Biochemist: Which surface does this nanobody cover on its target, a MarR family protein from Thalassoglobus?

The target is: MKSEYSEFVDTLTALNRTSRQFISEQYSEWNAVSESAAVLLKLLANEGTEQWTQTKLAQEMCVSESSLCTLIERLRGEQLLHRERDAIDRRKTRLTLTPQGHLAAEQISLTDRKIEATLQKHLSNEAKISLVDACQSLLDACKKSQLDGDLTRRAA

The starting nanobody is: QVQLVESGGGLVQAGGSLRLSCVVSGSTFSKYAYGWYRQAPGKQRELVAAITNAGLTRYVDSVKGRFTISKDNAKKTVYLQMNSLKPEDTADYFCNLFNLFRARYQVWGQGTQVTVSS

Co-folded model of the target and the binder:
């Protein structure tokens, strides 16, 4: 049986590791927040996302629901978001940012623009557009596989 | 020990201006976010304006265009410039220091009274 080495997987893994460390370092100067917390705060700052289920939030963030639950409780304890029962269906929980949470999300977005400006000098605009499109396609594929459970069945 | 001392309050006629100051000691001033809150008699304390450690500002709708929050890192001071004052702006004004991403950590000043007469 023949096994093939994949430069694509190795490059993607190395980029993920390196970029996460770089972003974390940029955040540590201005933002004492994990990458997952930054993503959640930014998502909740968008109008309409407070209607999302925890399942949809976890899918969008590419994290498990249990990890998301832990993150939500931490940010609530830091007074960055509220958990409220839905007015119509009291079994549902709505997530909204506090005023401090909105400020935090805005500052994270400013930091993201600084990170982008730093990295943009290494890519042409054409390369940036092509990369974003390709990454979005891969992200959609990963989300679909998690939703269908295909990765879990193949990993077992 | 972090301490916040407000000043600049007083009595002013409607349409007038005041500048509140909040001097911060005992901390790395640039690390934190700051807010001005106010509390009128019989009401709960409400956020008026905030400024983050990166300089982003946010205002409650009732003061937008009239109030400006700013800071001076060298003087370790947070300001609230209040223009076009109205009688409904009458309140105790409190300076607040908070950690933006751990907002449970907060420090409060003793407050300064602003009274706007008609």
């Amino acid at each position: 049986m023949k096994s093939e080495y994949s430069e694509f997987v190795d490059t993607l893994t190395a980029l993920n590791r390196t970029s996460r460390q770089f972003i974390s370092e940029q955040y540590s100067e201005w933002n004492a927040v994990s990458e997952s917390a930054a993503v959640l705060l930014k998502l909740l700052a968008n109008e309409g996302t407070e209607q999302w289920t925890q399942t949809k939030l976890a899918q969008e963030m590419c994290v498990s629901e249990s990890s998301l639950c832990t993150l939500i409780e931490r940010l609530r304890g830091e007074q960055l978001l509220h958990r409220e029962r839905d007015a119509i269906d009291r079994r549902k929980t709505r997530l909204t940012l506090t005023p401090q949470g909105h400020l935090a999300a805005e500052q994270i977005s400013l930091t993201d623009r600084k990170i982008e400006a730093t990295l943009q000098k290494h890519l042409s605009n054409e390369a940036k557009i092509s990369l974003v499109d390709a990454c979005q396609s891969l992200l959609d594929a990963c989300k679909k596989s998690q939703l269908d459970g295909d990765l879990t069945r193949r990993a077992a | 020990q972090v301490q916040l001392v407000e000043s600049g309050g007083g009595l002013v006629q409607a349409g007038g201006s005041l500048r509140l100051s909040c001097v911060v000691s005992g901390s790395t001033f640039s690390k934190y976010a700051y807010g001005w809150y106010r509390q009128a008699p019989g009401k709960q304390r409400e956020l008026v304006a905030a400024i983050t450690n990166a300089g982003l500002t946010r205002y409650v709708d009732s003061v937008k265009g009239r109030f400006t929050i700013s800071k001076d890192n060298a003087k370790k001071t947070v300001y609230l410039q209040m223009n076009s004052l109205k009688p409904e702006d009458t309140a105790d004004y409190f300076c607040n220091l908070f950690n933006l991403f751990r907002a449970r950590y907060q420090v409060w000043g003793q407050g300064t009274q602003v009274t706007v007469s008609s």

Structural biologist: Its CDR2 and CDR3 loops cover the target helix from Q100 to L110, a loop around W30 and a patch at E78. Numbering is sequential along each chain, not antibody-style. Structures and binding changes alike are computed, not measured.

Biochemist: Would R58Y with F101Y make the nanobody a stronger or weaker binder?

Structural biologist: Neither; predicted binding is comparable, so the start remains our baseline. Y58 still touches target L103 but loses arginine's salt bridge to E106. Y101 keeps the target's hydrophobic V33, A104 and I108, while leaving N31 and A32.

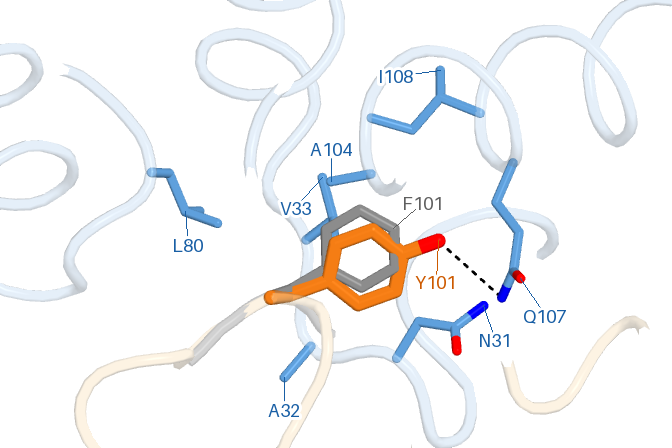
F101Y, with the old side chain gray, the new orange, and target residues including V33, A104 and I108 blue. In every panel, a dashed line is a polar contact in that particular model; the text follows the consensus of the predictions, so the two can differ.

Biochemist: How does the R58Q, L100S, A103R variant compare?

Structural biologist: It is predicted to bind far more weakly, with no reliable pose. Losing the salt bridge to target E106 and leucine's packing against the helix could both contribute.

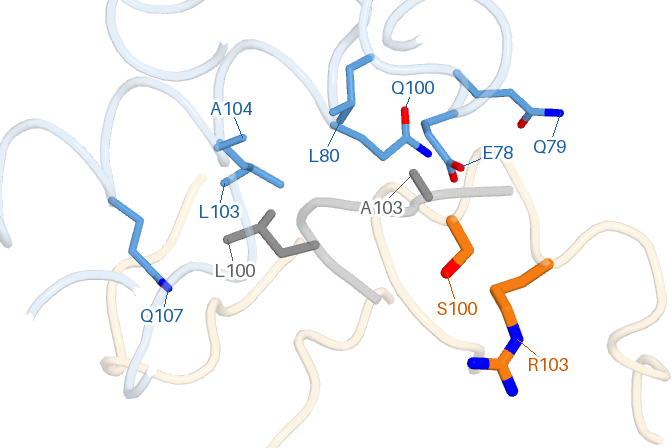
L100S and A103R overlaid on the baseline pose, near target E78, Q100 and L103.

Biochemist: T52I with N53Q: tighter, looser or the same?

Structural biologist: Looser, by prediction, and its placement is uncertain. Both original residues hydrogen-bond to target Q107; isoleucine lacks threonine's hydroxyl, and glutamine may reach too far.

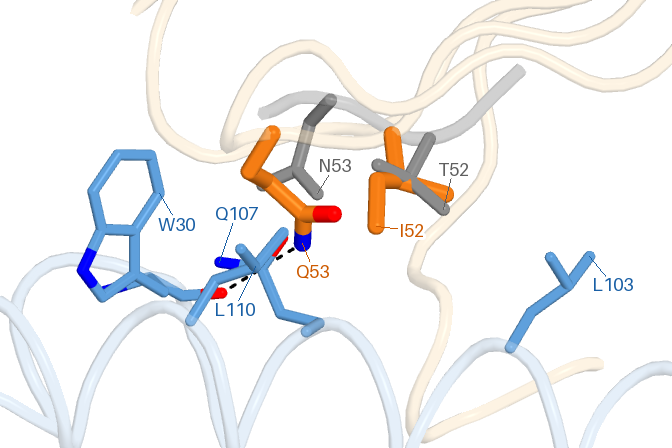
T52I and N53Q beside target W30, L103 and Q107.

Biochemist: Does T52E with F101L help or hurt?

Structural biologist: It hurts predicted binding badly. No dependable pose emerges, but glutamate may fit poorly beside target L103, and leucine may underfill the ring's hydrophobic site.

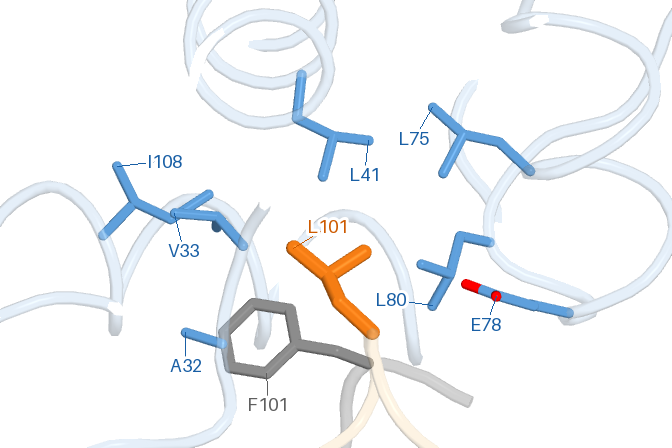
F101L with target V33, L80 and I108.

Biochemist: Does N53D with F101Y sacrifice binding strength?

Structural biologist: No, predicted strength improves, making this the baseline. D53 trades hydrogen bonds with target W30 and Q107 for one with N31. Y101 reaches target Y27, and binder K31 gains contact with the same loop. Since F101Y also appears in a neutral variant, N53D or the pairing may be responsible.

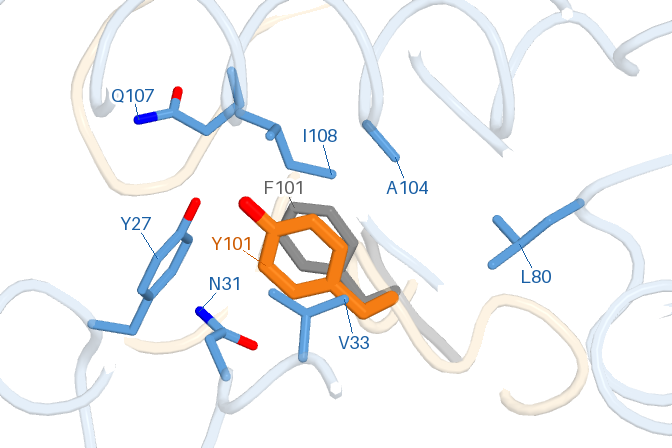
F101Y among target Y27, N31, V33 and I108.

Biochemist: Would D53A, F98L and R102H make it stronger or weaker?

Structural biologist: Much weaker in the prediction, without a settled pose. Alanine cannot keep aspartate's hydrogen bond to target N31, and the other mutations may disturb packing against target Q100, L103 and E78.

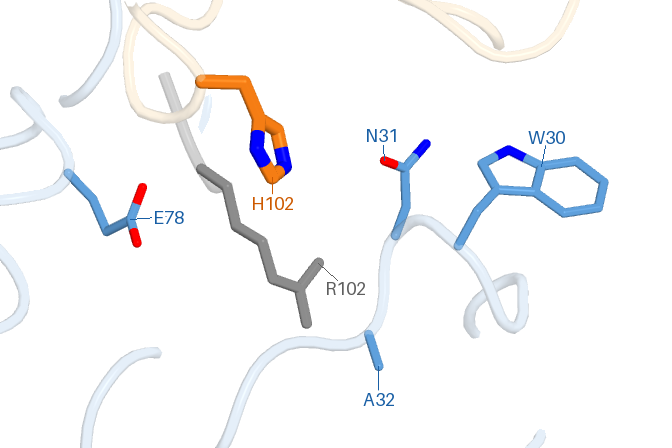
R102H overlaid on the baseline pose, near target A32 and E78.

Biochemist: How does the F98W, N99F, L100V variant compare?

Structural biologist: It is predicted to bind more tightly and becomes the baseline. W98 retains target Q100 and L103, while F99 meets target W30, where asparagine has no steady partner. V100 gives up target L103 and A104 but gains a backbone hydrogen bond to N31. A better grip on that loop plausibly helps, though no mutation is isolated.

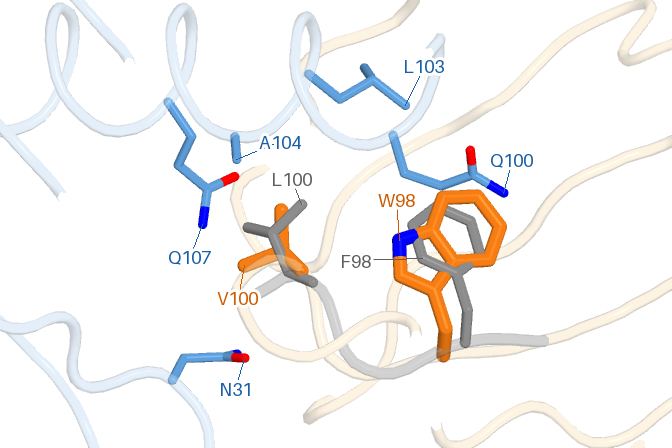
L100V and F98W near target N31, Q100, L103 and Q107.

Biochemist: Your verdict on T52Y with Y101N?

Structural biologist: Far looser, as modelled, with no trustworthy placement. Tyrosine may crowd threonine's spot beside target Q107, while small, polar asparagine seems ill suited to target V33, A104 and I108.

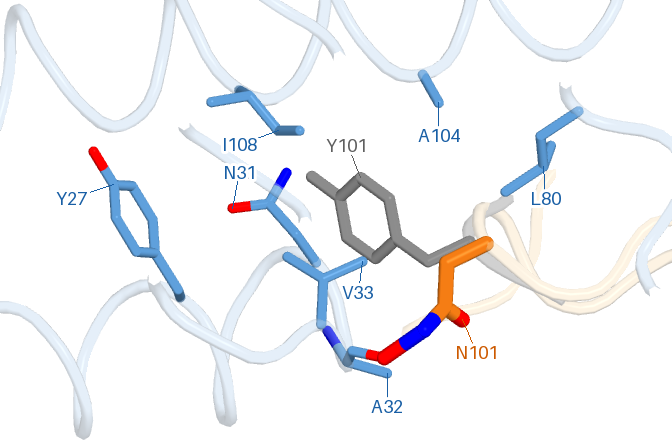
Y101N with target Y27, V33, A104 and I108.

Biochemist: Does R58S with Y101T help or hurt?

Structural biologist: It hurts greatly in the prediction. S58 only grazes target L103 and loses the E106 salt bridge. T101 hydrogen-bonds to the backbone of target N31 but abandons Y27, A104 and I108. That bond apparently cannot repay what the two long side chains provide.

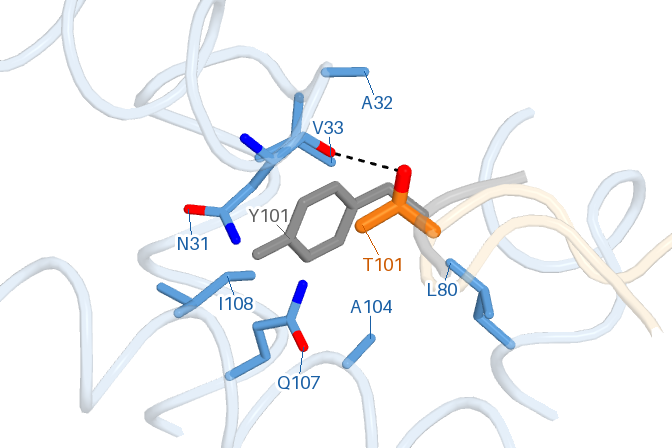
Y101T near target N31, V33, A104 and I108.

Biochemist: Does R102G with Q106Y sacrifice strength?

Structural biologist: Yes, a great deal of predicted strength, and the pose is unresolved. Glycine removes the side chain resting on target E78 and may loosen CDR3; tyrosine may disrupt glutamine's hydrogen bond to target Q79.

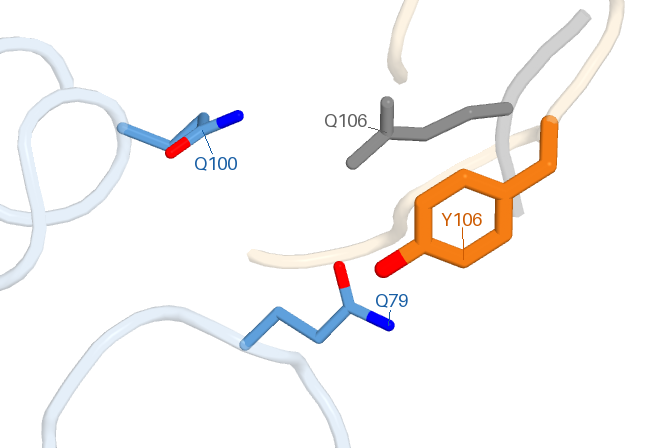
Q106Y overlaid on the baseline pose, beside target Q79 and Q100.

Biochemist: Would G55D, A103P and R104K give a stronger or weaker binder?

Structural biologist: Stronger, by prediction, and all three carry forward. P103 loses alanine's backbone hydrogen bond to target E78 but nestles against E78, L80 and Q100, perhaps also stiffening CDR3. K104 keeps its backbone bond to E78 without arginine's salt bridge. D55 has no steady contact, and individual contributions are unclear.

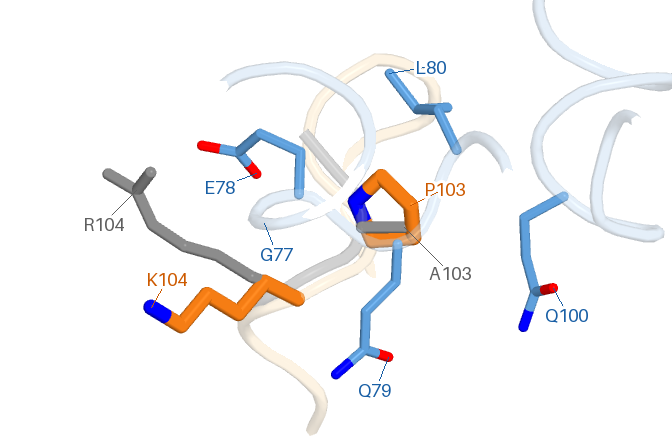
A103P and R104K beside target E78, L80 and Q100.

Biochemist: How does the T52L, R58K variant compare with that baseline?

Structural biologist: It is expected to bind far more weakly. K58 makes a salt bridge to target E106, but L52, while still touching target L103, loses the hydrogen bond to Q107. Binder D53 also loses its bond to target N31, suggesting that this polar network outweighs the added charge pair.

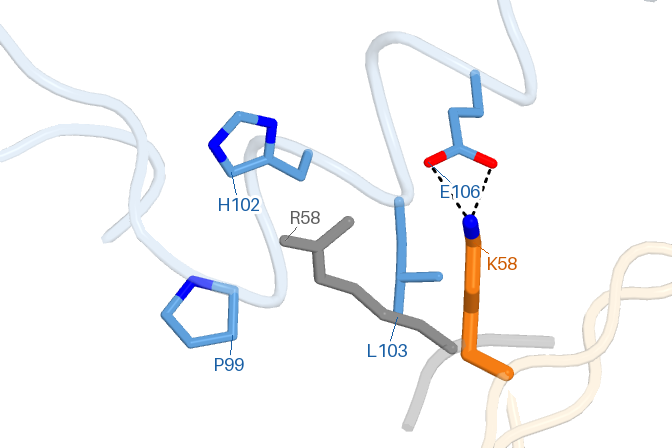
R58K near target H102, L103 and E106.

Biochemist: K31G, R102W and P103L: tighter, looser or the same?

Structural biologist: Far looser, as computed, with no convincing pose. The mutations remove lysine's side chain near target W30, arginine's salt bridge to target E78 and proline's rigidity; any could matter.

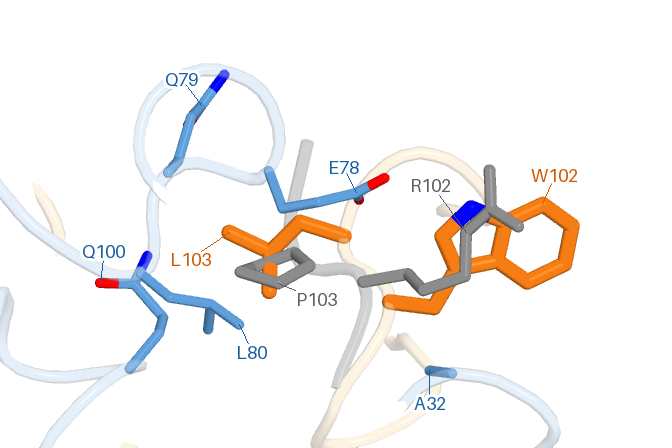
P103L and R102W with target E78, L80 and Q100.

Biochemist: Does V100A with P103L help or hurt?

Structural biologist: It sharply hurts predicted binding and leaves the placement uncertain. Alanine offers less surface to target N31 and Q107. Both variants containing P103L fare badly, which implicates losing proline without proving it.

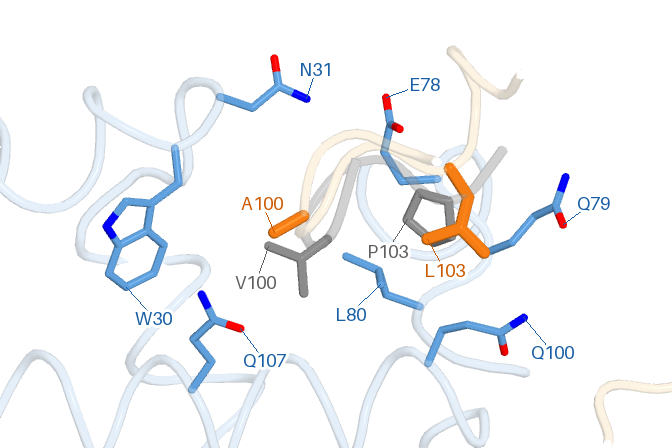
P103L and V100A with target N31, E78, L80 and Q107.

Biochemist: Does K104S with Q106T sacrifice strength?

Structural biologist: No, predicted strength is about preserved, and the baseline stays. S104 keeps the packing and backbone hydrogen bond with target E78, which apparently need no long side chain. T106 loses only glancing contacts with target Q79 and Q100.

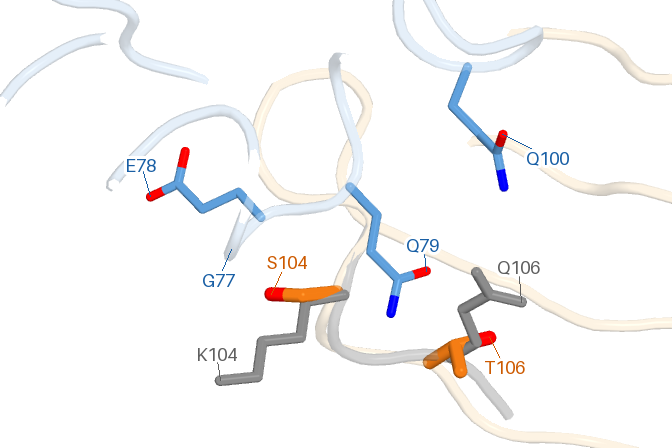
K104S and Q106T near target E78, Q79 and Q100.

Biochemist: Which design comes out best overall?

Structural biologist: The one carrying N53D, G55D, F98W, N99F, L100V, F101Y, A103P and R104K. It is predicted to bind far better than the start, with a confidently modelled interface.

Its sequence is: QVQLVESGGGLVQAGGSLRLSCVVSGSTFSKYAYGWYRQAPGKQRELVAAITDADLTRYVDSVKGRFTISKDNAKKTVYLQMNSLKPEDTADYFCNLWFVYRPKYQVWGQGTQVTVSS

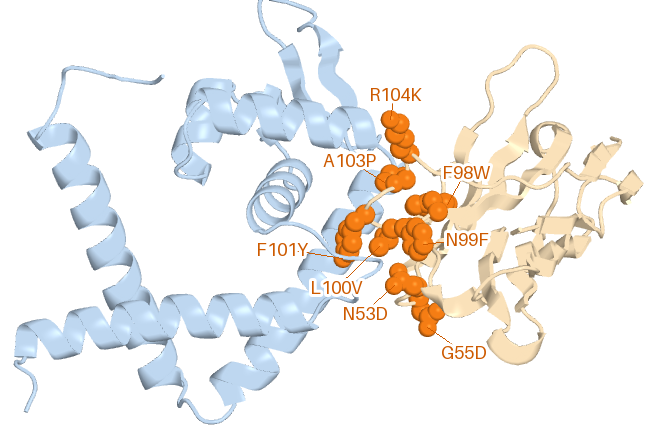
The final complex, with the target pale blue, the binder pale orange and side chains that differ from the start as orange spheres.

Biochemist: So what does this target want from a binder?

Structural biologist: The predictions favor an aromatic CDR3: Y101 against target Y27, V33, A104 and I108, F99 against target W30, and W98 against target Q100 and L103. They also favor compact hydrogen-bonding residues at binder positions 52 and 53, facing target Q107 and N31, with the backbones of binder K31 and V100 also holding N31. Around target E78, they favor arginine at binder position 102, proline at 103 and a backbone hydrogen bond from 104, whose side chain seems adaptable.

Because the mutations come in groups, the warnings are inferences: avoid bulkier replacements for binder T52, nonaromatic residues at 101, very small ones at 100, and giving up R102 or P103.